Mutation trials on a minibinder for Replication factor A protein 3

The target was Replication factor A protein 3 from the Elliptochloris clade.

Target sequence: MALSTPDPRVNFSLLERFVGQRVCLVGRVEDTASNFATVLAADGGKVKVKLSRPADFDSSFVEFIGTVDAPNQITEIDRTSFGNTFELSTYNELCKLSCGEHGVIFA

Starting binder sequence: QSLIERFKKVDLDSKEAVRDFVKEILGEFRGKISPDDIEAVKKFLDKADLQILRIIIKDFLKRLQ

Predicted starting complex, target first:
């Protein structure tokens, strides 16, 4: 896992803040192509994930570590399966706490 | 007494145990962060499920390393 500082946990709205930086995106994989997956982020935005591995997902919810290319796209560095159930709405609150209003606690 | 050693004793299958440990960690930040920030996190912890609580602990432990 990350070494000394965790990667920022982001939803769709937060991506623009982190263009060029490594982030942690958790979401529901909703569509795949050979090079991309469409991932439903915790706030309901859809993120295009440029895949570094085959689109052989074994669960609906996946944690991606990746670099933000654009406000709607990341390039995958790594993935971790989170299973087929996950509380995205509650996770969205974690994203907002860690990156926004109360980020000093999580930074 | 390190937080890592206390973490090893936490029953990770108990939502109450994990939540209590996270709240204990927040107490160590009292005086360094605003009371509004602490209260917002406490309210969130009361509704977070076990899976999300485990994520929070893992992220926090990375900061200690």
């Amino acid at each position: 896992m990350a070494l000394s500082t965790p990667d920022p946990r982001v939803n769709f709205s937060l991506l623009e803040r982190f263009v060029g930086q490594r982030v942690c995106l958790v979401g529901r994989v909703e569509d795949t192509a050979s090079n991309f997956a469409t991932v439903l982020a915790a706030d309901g935005g859809k993120v295009k994930v440029k895949l570094s591995r085959p689109a052989d997902f074994d669960s609906s919810f996946v944690e991606f570590i990746g670099t933000v290319d654009a406000p709607n796209q990341i390039t995958e560095i790594d993935r971790t399966s989170f299973g087929n159930t996950f509380e995205l709405s509650t996770y969205n609150e974690l994203c907002k706490l860690s990156c926004g209003e109360h980020g000093v606690i999580f930074a | 007494q390190s937080l890592i050693e206390r973490f090893k004793k936490v029953d990770l299958d108990s939502k109450e145990a994990v939540r209590d440990f996270v709240k204990e960690i927040l107490g160590e930040f009292r005086g360094k962060i605003s009371p509004d920030d602490i209260e917002a996190v406490k309210k969130f912890l009361d509704k977070a499920d076990l899976q999300i609580l485990r994520i929070i602990i893992k992220d926090f432990l990375k900061r200690l390393q």

All structures and binding changes described here were computed, and none was observed in an experiment.

Trial 1. With Phe44Leu, the binder was predicted to grip the target better, and this variant became the working design. In the binder's third helix, Phe44 had lain against Thr90, Glu93, Leu94 and Leu97 of a target helix. Leucine kept only the contacts with the two leucines. Elsewhere, binder Ile52 reached target Glu87 and binder Phe60 reached target Phe106, while binder Asp37 lost its hydrogen bond to target His102. The smaller hydrophobic side chain may have let the binder settle more comfortably.

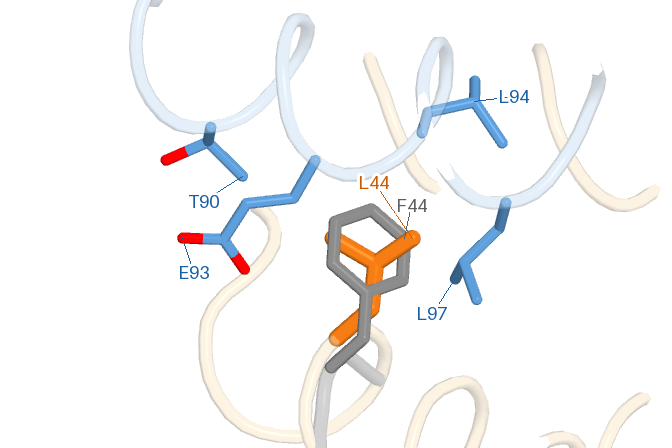
Phe44Leu beside target Thr90, Glu93, Leu94 and Leu97, with the old side chain gray, the new one orange and the target's residues blue. Throughout, dashed lines are the polar contacts of just the one model drawn; the text goes by what most predictions agree on, which may be fewer bonds.

Trial 2. When the binder underwent Phe29Glu, Asp37Leu, Val41Met and Lys62Ile, its complex was predicted to form more readily, and all four mutations were carried forward. In the third helix, Asp37 and Val41 had only grazed the target. Leu37 now met target Leu97, His102 and Ile105, and Met41 met Leu97 and Ile105. In the fourth helix, Ile62 added target Thr5 to the Pro6 contact that lysine had made. Position 29 had no lasting contact before or after. Wider hydrophobic coverage was a plausible cause, though no mutation was tested alone.

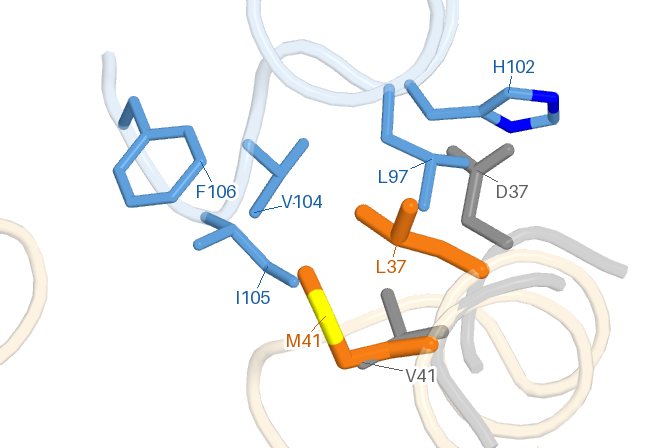
Asp37Leu and Val41Met with target Leu97, His102, Val104, Ile105 and Phe106.

Trial 3. As a result of Leu37Gly and Arg63Ser, predicted affinity increased, and the pair entered the working design. Glycine gave up most of the contact Leu37 had made, while nearby binder Ser34 gained a hydrogen bond to the backbone of target His102 and binder Asp36 came against that histidine. Ser63 lost arginine's hydrogen bond to the backbone of target Ile105 but rested against Phe106 and Ala107. Removing bulk may have let the target's C-terminal loop sit differently, although the two mutations could not be judged separately.

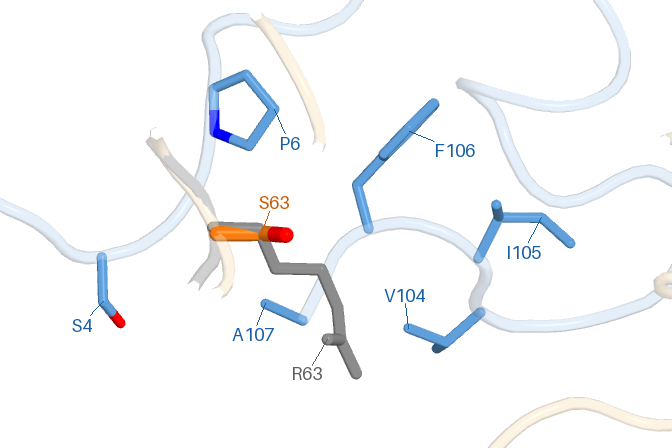
Arg63Ser with target Pro6, Val104, Ile105, Phe106 and Ala107.

Trial 4. The predicted affinity of the Gln51Tyr, Ile52Met, Phe60Val and Ser63His variant sank far below that of the working design, which was kept. All four mutations lay in the fourth helix. Gln51 had hydrogen-bonded to the backbone of target Phe82 and touched Phe86, whereas tyrosine found no stable partner. Met52 lost target Glu87, and Val60 only brushed target Ile105 and Phe106, which phenylalanine had covered. His63 bonded to the Ile105 backbone but left Phe106 and Ala107. The losses along this helix probably outweighed that new bond.

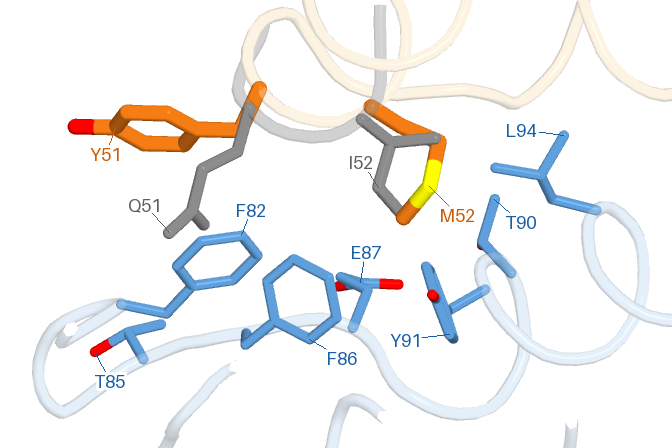
Ile52Met and Gln51Tyr with target Phe82, Phe86, Glu87, Thr90 and Tyr91.

Trial 5. As I read the prediction, Asp36Asn was a loss for binding, and it was not kept. Both side chains lay against target His102 from the third helix, so the contacts did not explain the result. Since the two are nearly the same size, the negative charge may have been useful here.

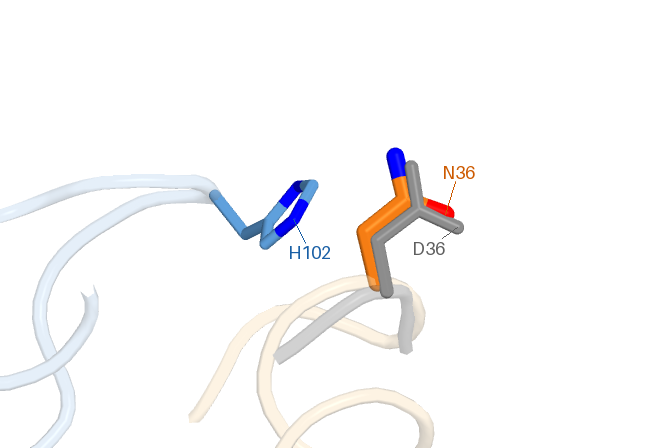
Asp36Asn beside target His102.

Trial 6. If Asp36Asn, Asp49Ser, Ile55Glu and Asp59Asn were made, binding was expected to be severely compromised, so the working design stood. The variant could not be placed reliably on the target, leaving its contacts unknown. In the working design, binder Ile55 sat among target Arg9, Phe82, Phe86, Tyr91 and Leu94, and binder Asp59 formed a salt bridge with Arg9. A charge in that largely hydrophobic pocket and a neutralized bridge were both likely liabilities. Binder Asp49, in a loop, had only skimmed target Glu87, and Asp36Asn had already been unfavorable alone.

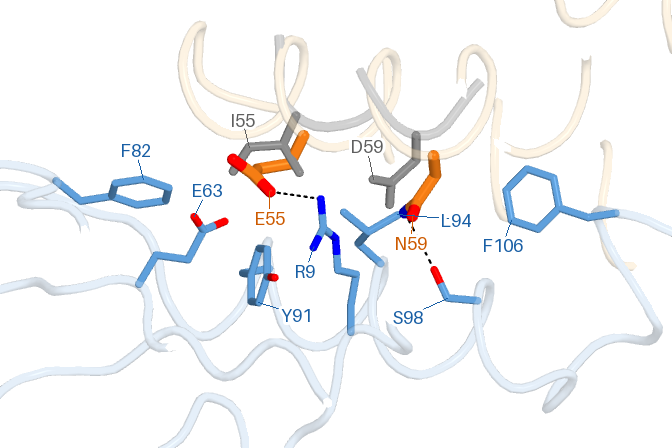
Ile55Glu and Asp59Asn with target Arg9, Phe82, Tyr91, Leu94 and Phe106.

Trial 7. With Asp36Glu and Asp59Thr, the modelled grip on the target was far worse, and neither was retained. Glu36 still touched target His102. Thr59 stayed against target Pro6 and Phe106, but offered Arg9 a neutral hydrogen bond in place of the salt bridge. That lost charge pairing was the most visible explanation, though the longer side chain at 36 could have contributed.

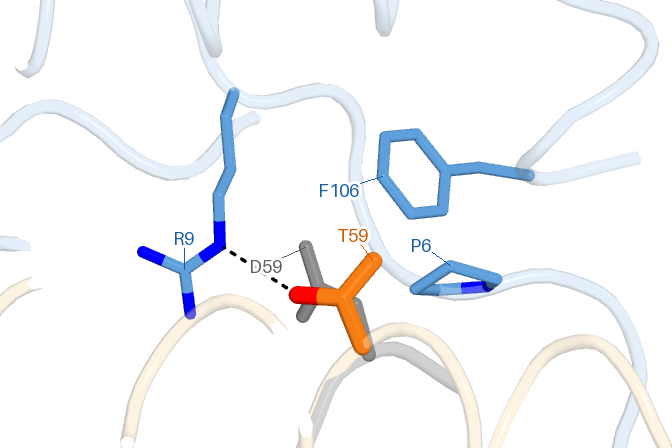
Asp59Thr with target Pro6, Arg9 and Phe106.

Trial 8. When the binder underwent Gly37Val, Ala40Leu, Lys47Gln and Phe60His, the complex was predicted to form much less readily, and the variant was dropped. Val37 reached target Leu97, Ile105 and Phe106, and Leu40 spread from Leu97 to Glu93 and Leu94. However, binder Ser34 and Asp36 both let go of target His102. Gln47 lost lysine's salt bridge to target Glu93, which binder Lys43 took up, and His60 kept target Phe106 but not Ile105. Added bulk on the third helix may have pushed the binder into a less favorable position.

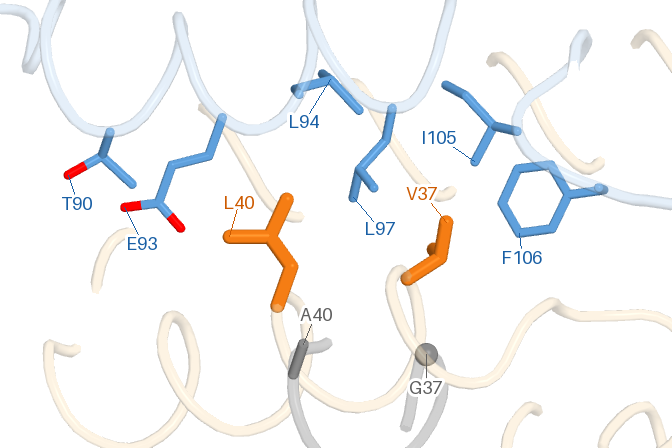
Ala40Leu and Gly37Val with target Glu93, Leu94, Leu97, Ile105 and Phe106, the old binder laid onto the new pose.

Trial 9. As a result of Asp36Glu, Ala40Arg, Ile52Leu and Ile55Thr, computed affinity decreased sharply, leaving the working design unchanged. Arg40 traded alanine's contact with target Leu97 for salt bridges to Glu93 and Glu101 and a hydrogen bond to His102, while binder Lys47 lost its own bridge to Glu93. Glu36 stayed by target His102, and Leu52 lost target Glu87. The small, polar Thr55 touched only target Arg9, and binder Gln51 lost its backbone hydrogen bond. The new polar contacts apparently could not make up for these losses, notably the vacated aromatic pocket.

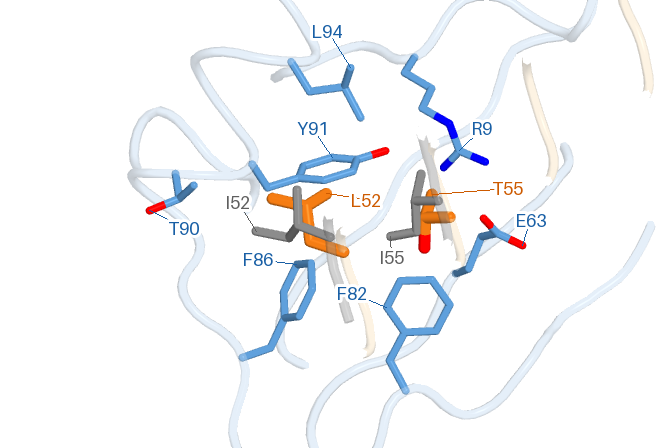
Ile52Leu and Ile55Thr with target Arg9, Phe82, Phe86, Thr90, Tyr91 and Leu94.

Trial 10. The Val10Leu, Asp36Glu, Ala40Leu and Ile62Leu variant's predicted affinity fell well below that of the working design, and it was set aside. Binder position 10, in a loop, made no lasting target contact in either form. Leu40 added target His102 to its Leu97 contact, while Glu36 nearly lost that histidine. Leu62 kept target Pro6 but not Thr5, and binder Phe60 slipped off target Ile105. Crowding near His102 was one possible cause.

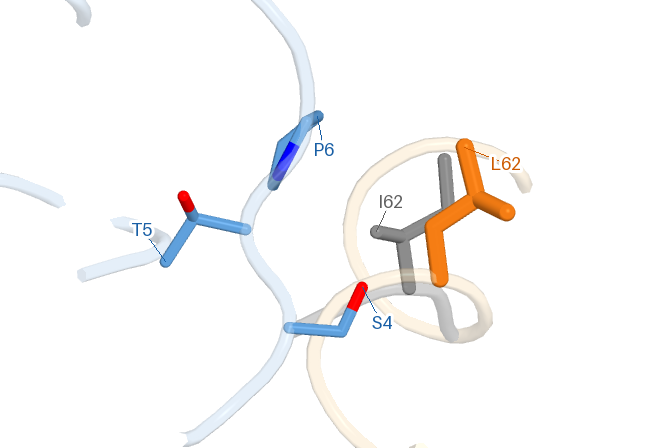
Ile62Leu with target Ser4, Thr5 and Pro6.

Trial 11. To my eye, the prediction made Gly37Trp, Leu44Val, Asp59Phe and Phe60Val a loss for binding, and none was carried forward. Trp37 lay against target Leu97 and Ile105 and hydrogen-bonded to the Leu97 backbone. Against this, Val44 no longer reached target Leu94, and Val60 had no persistent contact. Phe59 touched target Pro6 and Ser98 but abandoned Arg9, and the bridge from binder Lys47 to target Glu93 also disappeared. The tryptophan's new contacts may have offset only part of this.

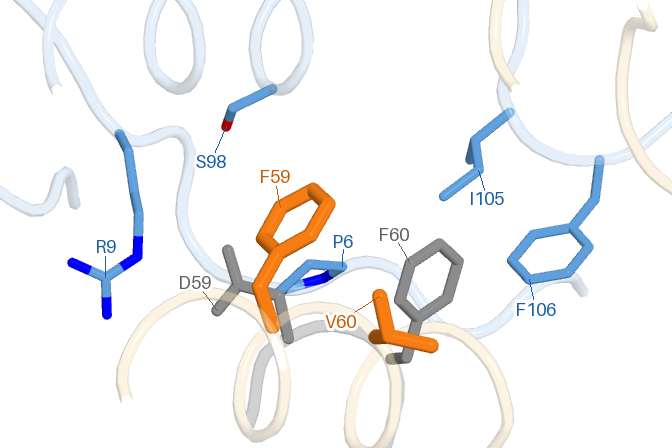
Asp59Phe and Phe60Val with target Pro6, Arg9, Ser98, Ile105 and Phe106.

Trial 12. If Ser34Tyr, Asp36Tyr, Ala40Phe and Ile55Phe were made, modelled binding was heavily compromised, so the working design was retained. In its loop, Tyr34 touched target Val104 but lost serine's bond to the His102 backbone. Tyr36 stayed against target His102, and Phe40 hardly met target Leu97. Phe55 extended to target Val26 and Glu63 but lost Leu94, while binder Gln51 lost its bond to the target's Phe82 backbone. Together, the rings were probably too bulky for the existing fit.

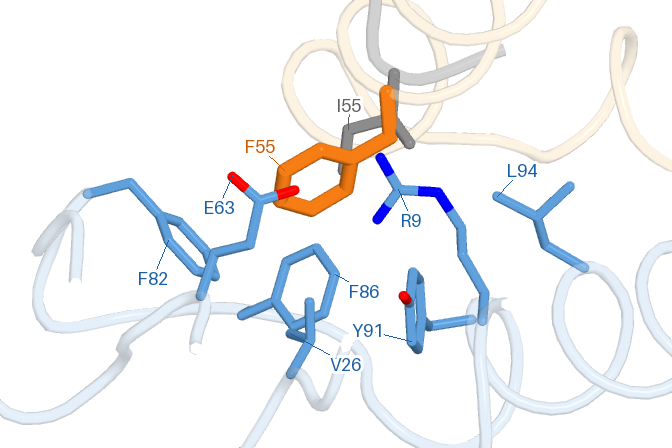
Ile55Phe with target Arg9, Val26, Glu63, Phe82, Phe86, Tyr91 and Leu94.

Trial 13. With Asp59Trp alone, the binder was predicted to hold the target far more weakly, and the mutation was discarded. Tryptophan kept target Pro6 and reached Leu94, Leu97, Ser98 and Ile105, but left Arg9 and Phe106. Binder Lys47 also lost target Glu93, and binder Phe60 lost target Ile105. Every replacement of Asp59 had come in a poorer variant, suggesting that a compact acid facing Arg9 was worth more than extra hydrophobic surface.

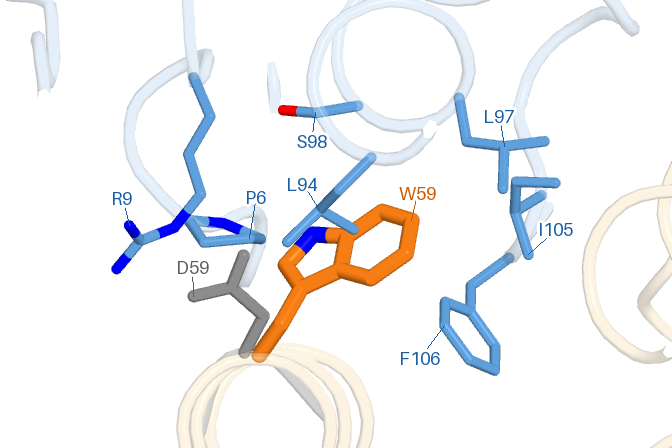
Asp59Trp with target Pro6, Arg9, Leu94, Leu97, Ser98, Ile105 and Phe106.

Trial 14. When the binder underwent Ala40Gly, Leu44Gln, Ile55Leu and Phe60Leu, the complex was expected to form far less readily, and the working design stayed. Gly40 scarcely reached target Leu97, both Gln44 and Leu55 lost target Leu94, and Leu60 kept target Phe106 without Ile105. The hydrogen bond from binder Ser34 and the salt bridge from binder Lys47 also vanished. Thinner hydrophobic packing probably added up across the interface, and glycine may have loosened the third helix.

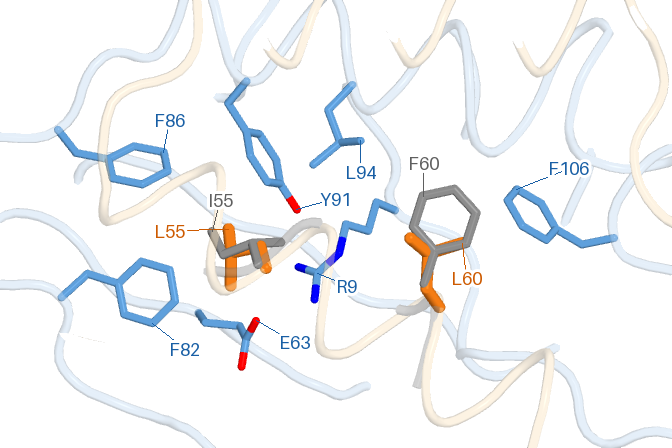
Ile55Leu and Phe60Leu with target Arg9, Phe82, Phe86, Tyr91, Leu94 and Phe106.

Trial 15. As a result of Ala40Leu alone, predicted affinity dropped steeply, and alanine was kept. Leucine retained target Leu97 and added His102, while binder Asp36 lost its contact with that histidine. The larger side chain seemed to compete with Asp36 for room. This mutation could therefore have accounted for much of the decline in trials 8 and 10.

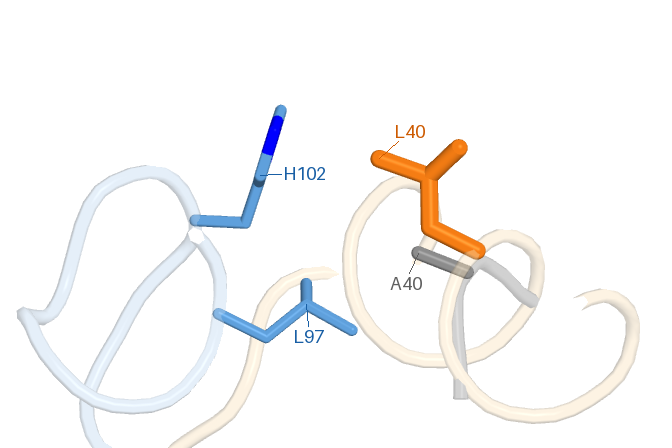
Ala40Leu with target Leu97 and His102.

Trial 16. The Gln51Ser and Phe60Met variant's computed affinity sank below that of the working design, and it was not adopted. Ser51 lost the hydrogen bond to the target's Phe82 backbone and only grazed Phe86, probably because it was too short. Met60 held target Phe106 but lost Ile105. Binder Ala40 and Ser63 also lost target Leu97 and Ala107, respectively. Either mutation could have been responsible.

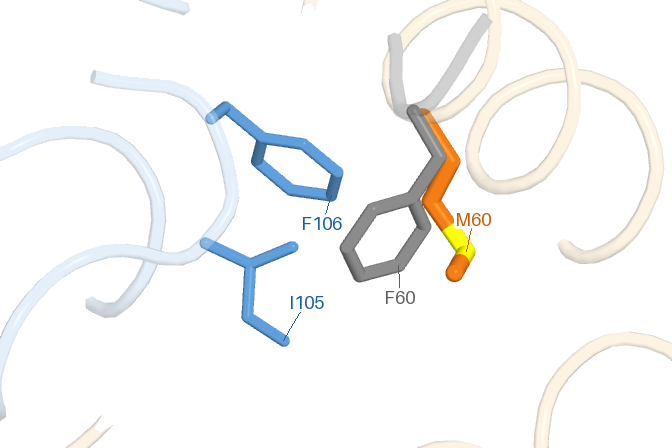
Phe60Met with target Ile105 and Phe106.

Trial 17. As I saw it, Ile38Phe, Ala40Leu, Asp49Ser and Ile62Leu amounted to a predicted loss for binding, and the working design was kept. Binder position 38 made no stable target contact either way, and Ser49 lost a faint one with target Glu87. Leu40 again met target His102 as binder Asp36 left it, and Leu62 again lost target Thr5. The decline was milder than with Ala40Leu alone, for reasons the contacts did not reveal.

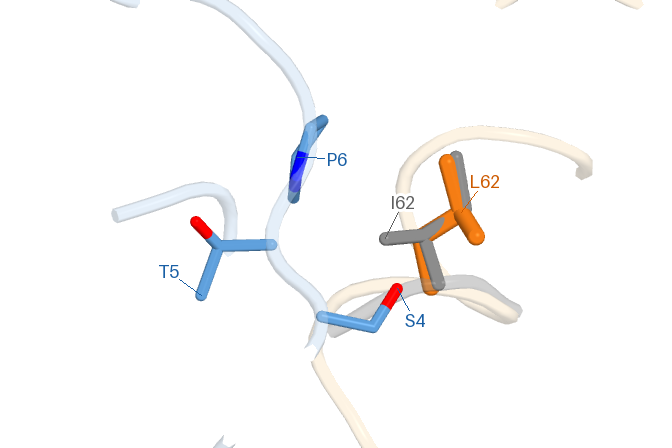
Ile62Leu beside target Ser4, Thr5 and Pro6.

The best design overall was the one from trial 3, carrying Phe29Glu, Asp37Gly, Val41Met, Phe44Leu, Lys62Ile and Arg63Ser. It was predicted to bind far better than the starting design, with a confidently modelled interface.

Final binder sequence: QSLIERFKKVDLDSKEAVRDFVKEILGEERGKISPDGIEAMKKLLDKADLQILRIIIKDFLISLQ

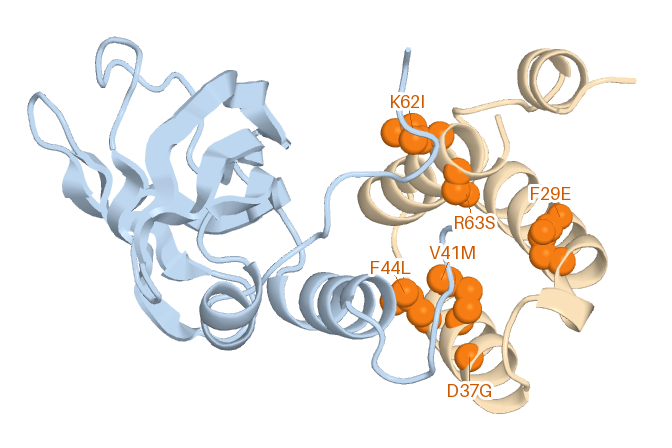
The whole final complex, with the target pale blue, the binder pale orange and the side chains that differ from the start shown as orange spheres.

The predictions favored a hydrophobic interface of well-sized side chains, edged by specific polar pairs. On the binder's fourth helix, Ile52 and Ile55 covered the target's aromatic patch around Phe86 and Tyr91, Ile56 met target Leu94, and Phe60 spanned target Ile105 and Phe106. Ile62 and a small Ser63 met the target's terminal loops. On the third helix, Met41 and Leu44 faced target Leu97 and Leu94, with leucine preferred to phenylalanine at 44, and the best design had little bulk at 37 and 40. The favored polar partners were an acidic Asp59 for target Arg9, a basic Lys47 for target Glu93, Gln51 for the target's Phe82 backbone, and Ser34 and Asp36 for target His102.

Single mutations argued most directly against leucine at binder position 40, tryptophan at 59 and asparagine at 36. Combined mutations suggested, less firmly, avoiding polar or bulky residues at 55, replacements for Gln51 and smaller side chains at 60. Added contacts were not enough to improve predicted binding in variants that also disturbed these pairings.